# Pairing a minibinder with the edge strand of a bacterial ATPase

An exposed β-strand offers backbone hydrogen bonds to almost any strand that can lie beside it, so a binder has to gain its specificity from side chains. At this site on a bacterial AAA family ATPase, that meant covering nonpolar groups while accommodating the arginines, lysines and acids around them.

Target sequence: MRSKLLNIFVKNIGCIGPEGVKVKLDDILCLVGPNNSGKTTILRAYELAYNPNSFNIHSDRCNWAQKNELSQVILEVHIPEGIGNVDEKWKIIDGSNRIVRSLWVWDETGKPTRKTWDPQTEDWSEDSKAGGADNVFKSRLPRPMRIREGANKFLI

Starting binder, 64 residues: GEVYINGKTLKISAKTVEELVEDIKEFAKKNNVEIEPMFGDKDAVLVNFYFKDTDDQYLVLIEL

Structure prediction before any mutation:
Amino acid sequence: MRSKLLNIFVKNIGCIGPEGVKVKLDDILCLVGPNNSGKTTILRAYELAYNPNSFNIHSDRCNWAQKNELSQVILEVHIPEGIGNVDEKWKIIDGSNRIVRSLWVWDETGKPTRKTWDPQTEDWSEDSKAGGADNVFKSRLPRPMRIREGANKFLI
Amino acid sequence: GEVYINGKTLKISAKTVEELVEDIKEFAKKNNVEIEPMFGDKDAVLVNFYFKDTDDQYLVLIEL
Repeated sequence: MRSKLLNIFVKNIGCIGPEGVKVKLDDILCLVGPNNSGKTTILRAYELAYNPNSFNIHSDRCNWAQKNELSQVILEVHIPEGIGNVDEKWKIIDGSNRIVRSLWVWDETGKPTRKTWDPQTEDWSEDSKAGGADNVFKSRLPRPMRIREGANKFLI
Repeated sequence: GEVYINGKTLKISAKTVEELVEDIKEFAKKNNVEIEPMFGDKDAVLVNFYFKDTDDQYLVLIEL
């Protein structure tokens, strides 16, 4: 019984503009980009949602975004019943999935705020502990990691 | 090359994404790791590793 990252939605970060990109994490859908920059930006966006205080407004914010077009990452995470301290009322029921939808938004100074979708009101909750405290929610997420094979040429 | 993930060695001999996927599958089988989902294109794979023995998860971007 484990949590599972299902979807990442990104706006106004790196090469991703205000229209945003939605990434469904299954083996049928992948980011189709002519280069690696799209996948790198998706992983960076996930890294920012994992460690929101690492956001650097000068390098992470999309450089053509208007002042009021804020950087955002939405994560949809399956959190099984009985795991962690996440109240079931925050979970969207979709078949066997119990989905917590979490939004990180960085304001015009780069300050992060997290909100959780409330399926009862169909709106983002004003409760700062919705979906679990920040560290509790983070404990349900996979740790991001990068590997570049070409840099390791000397291993025999 | 070789890379350590969660205390285990992932050996990458691949020159193509198809070969990389096979390296990842072999690693997962050897180390009791659940891999899901995997996304690839010409030169990279994004993959979730779930290490059953330790209950640790990693979302890993591997670039050739």

No experimental measurements were used; all structures and binding effects were computational predictions.

In the starting model, binder strand 5 (Q57 to E63) paired with the target's backbone from R143 to E149. Binder strand 3 and the loop after it formed a flank, reaching target R2, K4, L25 and K39. Each mutant carried one change and was compared with the current lead, initially the starting binder.

## The binder's sheet and first helix

After Y58W, the predicted affinity for the target was about the same. On strand 5, the tyrosine had rested against target R143, and the larger indole reached target M145 as well. Either ring seemed adequate here, and the change was not kept.

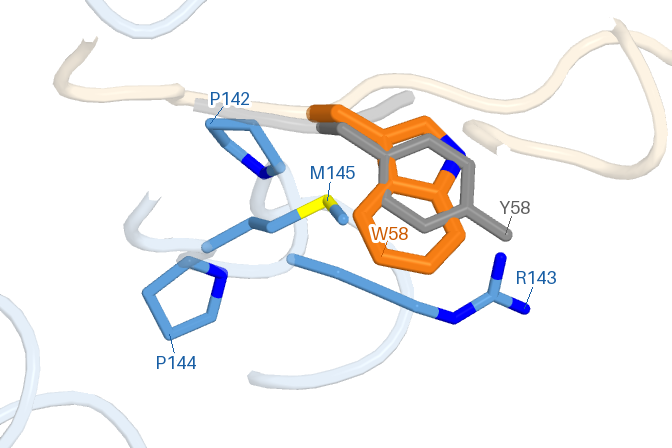
Y58W beside target R143 and M145, with the old side chain gray, the new one orange and target residues blue. In every panel, a dashed line is a polar contact in that particular model; the text follows the consensus of the predictions, so the two can differ.

With E2N, the binder was expected to bind about as tightly. Neither the acid nor the amide at this strand 1 position held a steady contact with the target, which probably made the charge dispensable. The lead kept E2.

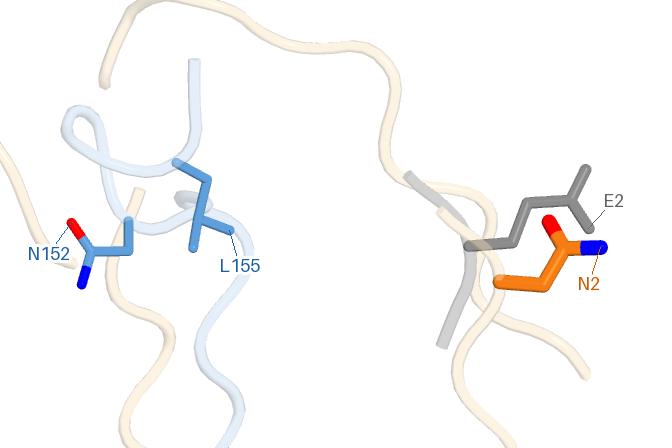
E2N, shown with target N152 and L155.

In this binder, V21M boosted predicted binding, and the mutant became the current lead. Neither side chain, in helix 1, steadily touched the target. Elsewhere, binder D55 gained a salt bridge to target R140, while some packing by binder I5, F39 and D41 was lost. Methionine may have settled the binder's own fold, but the contacts did not establish a cause.

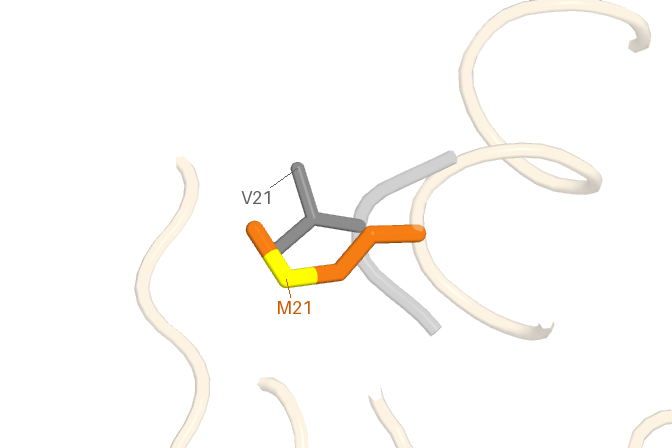
V21M, with no target residue close enough to be drawn.

## The C-terminus and the flank

When the binder carried L64N, its computed affinity fell, so leucine stayed. The terminal leucine had packed against target E149, whereas asparagine lay against target F154, and binder G1 lost its backbone hydrogen bond to E149. A small polar residue may have been less able to hold this end of the interface in place.

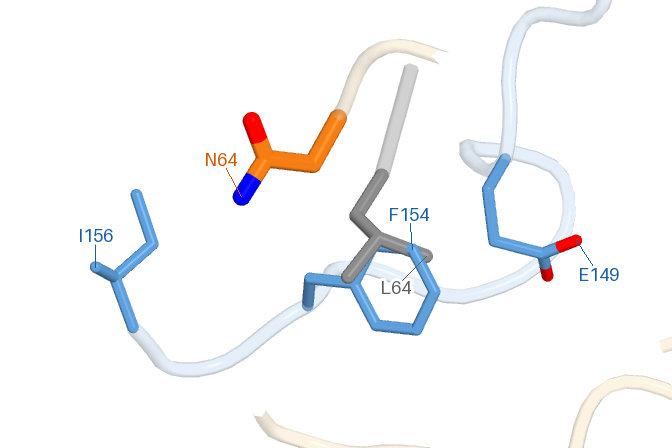
L64N among target E149, F154 and I156.

After P37W, the modelled affinity was lower, and the change was dropped. Proline in strand 3 had only grazed target L25; tryptophan spread over L25, D26 and D27. However, binder Q57 lost hydrogen bonds to target R2 and S3, and the D55 salt bridge disappeared. The bulky ring may have gained its contacts by disturbing the fit nearby.

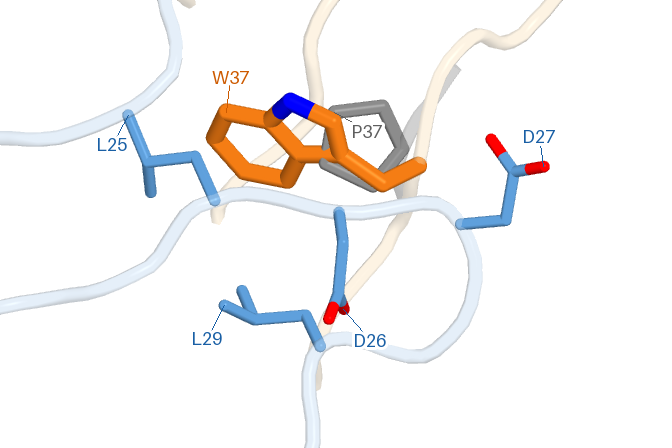
P37W beside target L25, D26, D27 and L29.

With E34Q, the binder was predicted to bind about as tightly, and the lead was unchanged. The salt bridge from this strand 3 glutamate to target R2 dwindled to a glancing contact. Binder E36 also paired with that arginine, which may have made the loss affordable.

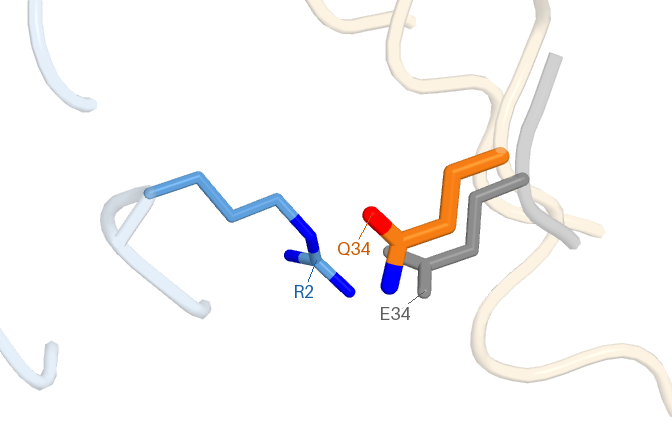
E34Q next to target R2.

L46F did not appreciably alter computed binding and was not adopted. The strand 4 leucine had packed against target L31, while phenylalanine met target L43 instead. One hydrophobic contact apparently substituted for another.

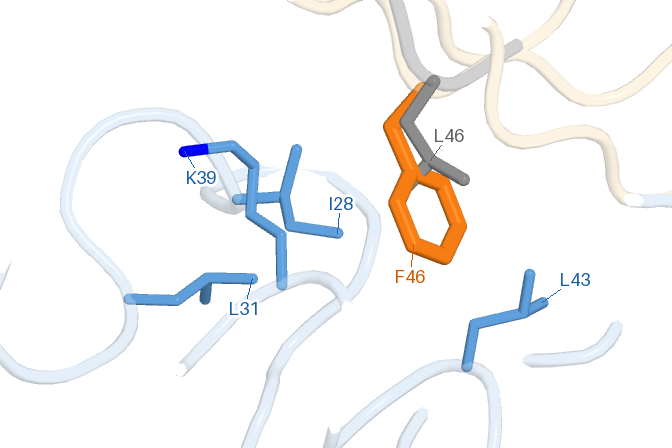
L46F among target I28, L31, K39 and L43.

When the binder carried F39L, its predicted affinity held roughly steady. Leucine preserved this strand 3 position's packing on target D27 and I28 but gave up L31. An aromatic ring therefore seemed unnecessary, although the lead retained it.

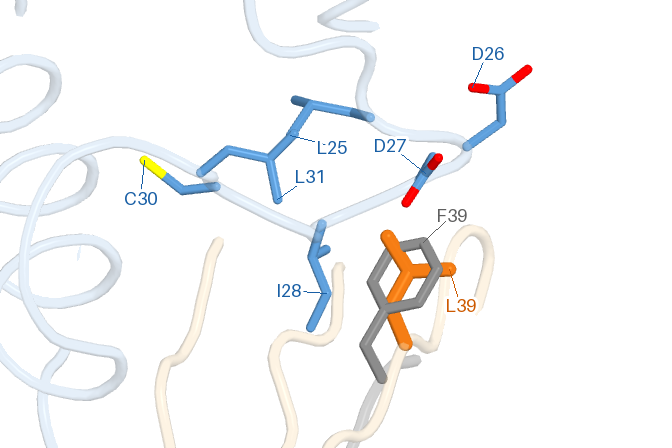
F39L facing target D27, I28 and L31.

After D41A, the predicted affinity was lower. The loop aspartate had formed a salt bridge with target K39, which alanine could only brush. New packing by binder M38 and F39 evidently did not compensate. This suggested that the lysine needed its acidic partner, and D41 stayed.

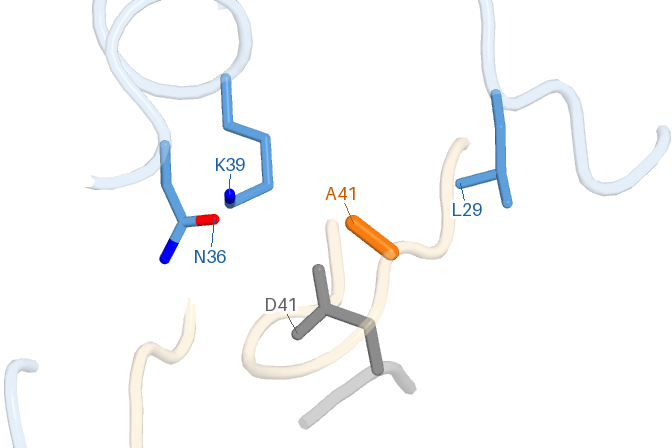
D41A near target N36 and K39.

## Strands 1 to 3

With E2D, the binder was expected to bind about as tightly, and the change was set aside. Aspartate, like glutamate and asparagine before it, found no lasting partner on the target. Neither length nor charge appeared to matter among these residues.

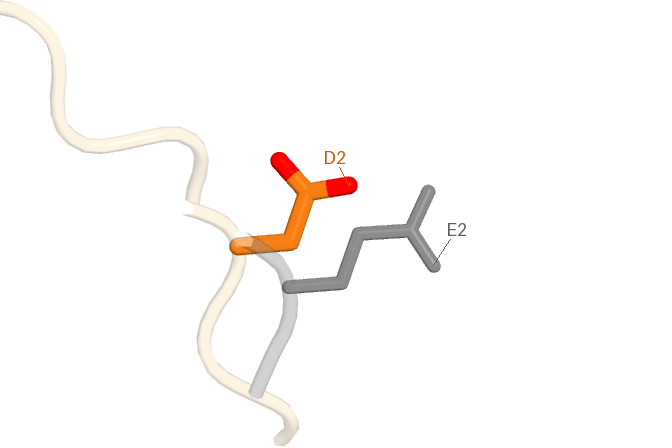
E2D, with no target residue near enough to be shown.

In this binder, I12K reduced predicted binding and was not carried forward. The strand 2 isoleucine had packed against target E149. Lysine might have paired with that acid, but it formed no salt bridge and lay against target I147 instead. Placing a charge beside a hydrophobic side chain was a plausible cost.

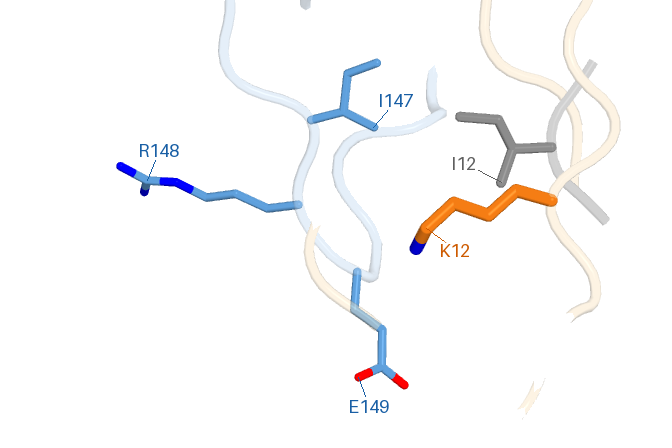
I12K beside target I147, R148 and E149.

When the binder carried E36D, its computed affinity rose, and this mutant, which retained M21, became the current lead. The shorter strand 3 acid kept the salt bridges to target R2 and K4. Aspartate has fewer rotatable bonds to immobilize, which may have helped. The contacts alone did not explain the gain: D36 sat near the like charge of target D26, and the D55 salt bridge and a hydrogen bond from binder Q57 to target S3 were lost.

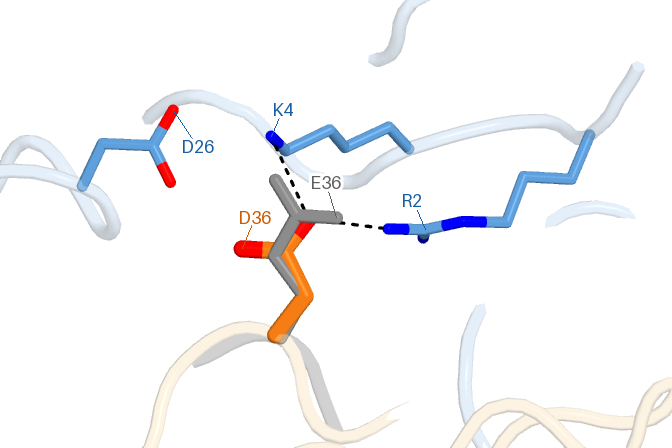
E36D with target R2, K4 and D26.

After P37S, the modelled affinity was about the same, so proline remained. Serine packed against target L25 more fully than proline had, while binder D36 lost its salt bridge to target K4 and binder Q57 its hydrogen bond to target R2. Taken with the tryptophan result, this suggested that the position tolerated small residues better than bulky ones.

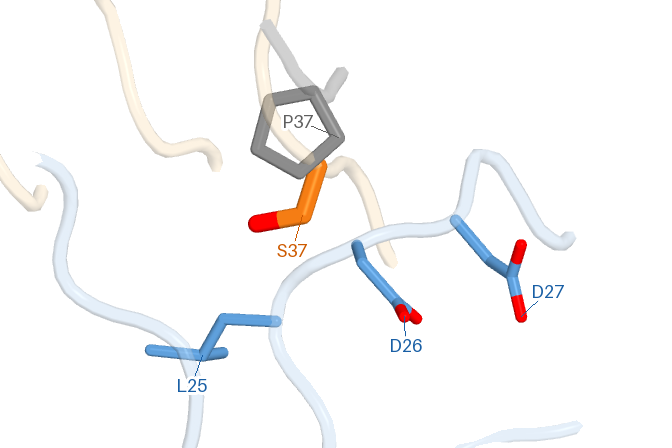
P37S alongside target L25, D26 and D27.

## Strand 5 and its tip

With E63D, the binder was predicted to bind about as tightly, and E63 was retained. Both acids made backbone hydrogen bonds with target I147 and E149. Aspartate shifted the salt bridge from target R148 to R146 while still packing on R148, so either arginine seemed a suitable partner.

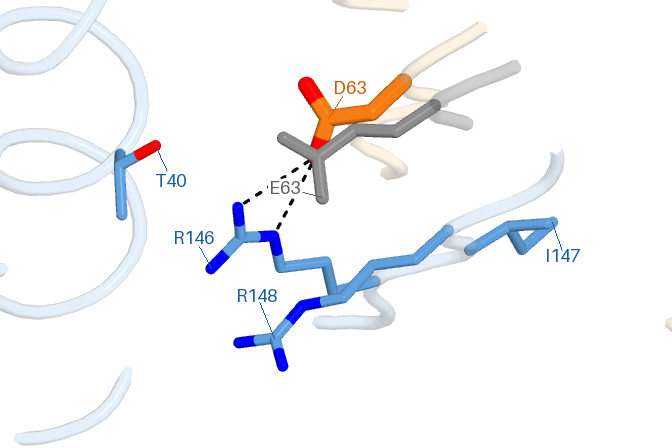
E63D near target R146, I147 and R148.

L59M reduced computed binding and was discarded. Like leucine, methionine packed against target Y46 and P142 and paired with the backbone of target R143 and M145. The contacts thus offered no clear explanation, though branched leucine may have filled the space better than a flexible, linear chain.

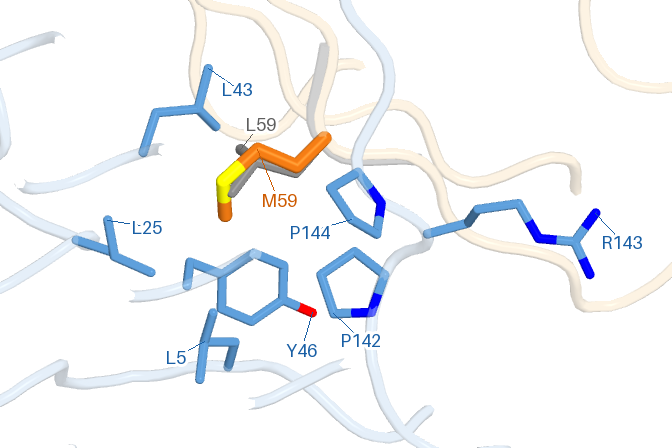
L59M among target L43, Y46, P142 and R143.

When the binder carried E63K, its predicted affinity fell, and the lead stood. The backbone pairing survived, but the salt bridge to target R148 gave way to two positive charges close together. Since aspartate had been tolerated, the sign of the charge probably mattered more than the exact reach.

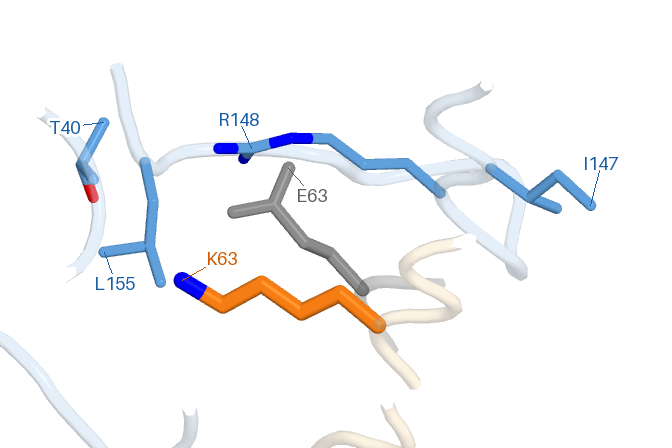
E63K beside target I147 and R148.

After L64I, the predicted affinity was about the same, and the change was not kept. Both isomers only skimmed target E149 in this background. Set against the asparagine result, this pointed to a preference for a nonpolar terminal residue, with some freedom in its shape.

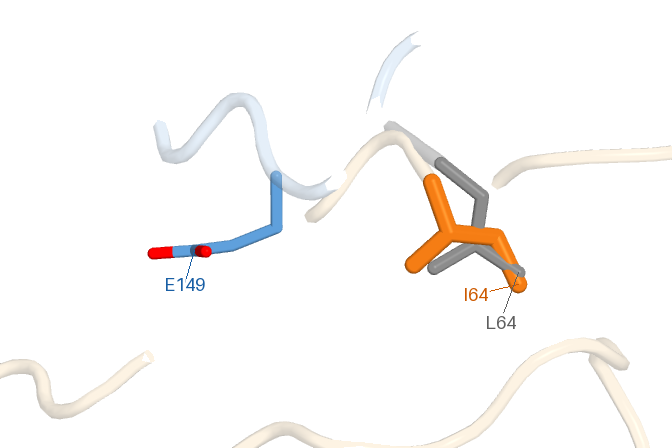
L64I next to target E149.

## The complex and what the target wants

The best design combined V21M + E36D. It was predicted to bind better than the starting binder, and its interface was modelled with confidence.

Final sequence: GEVYINGKTLKISAKTVEELMEDIKEFAKKNNVEIDPMFGDKDAVLVNFYFKDTDDQYLVLIEL

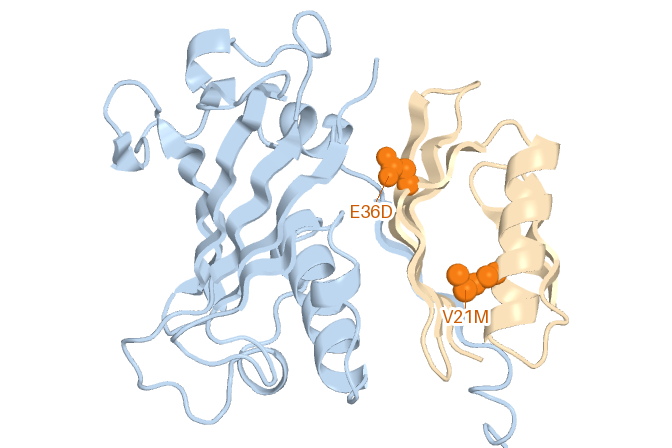
The whole final complex, with the target pale blue, the binder pale orange and the side chains that differ from the start as orange spheres.

The predictions favored a binder built around strand pairing, with positions 57, 59, 61 and 63 bonded to the target's backbone from R143 to E149. Binder L59 covered target Y46 and P142, and was preferred to methionine. Binder L61 met target L43, while V3, I5, V60 and I62 covered target M145 and I147, although those binder positions were never varied. Nonpolar side chains were favored at binder positions 12 and 64, and either residue tried was acceptable at 39, 46 and 58. Away from the interface, methionine was preferred to valine at 21.

Around this core, the predictions favored acids facing the target's basic groups: aspartate at binder position 36 for R2 and K4, aspartate at 41 for K39, and either acid at 63 for R146 or R148. The charges at binder positions 2 and 34 were individually dispensable. The changes to avoid were lysine at 12 or 63, alanine at 41, tryptophan at 37, methionine at 59 and asparagine at 64. Extra contacts alone were no guarantee of tighter predicted binding.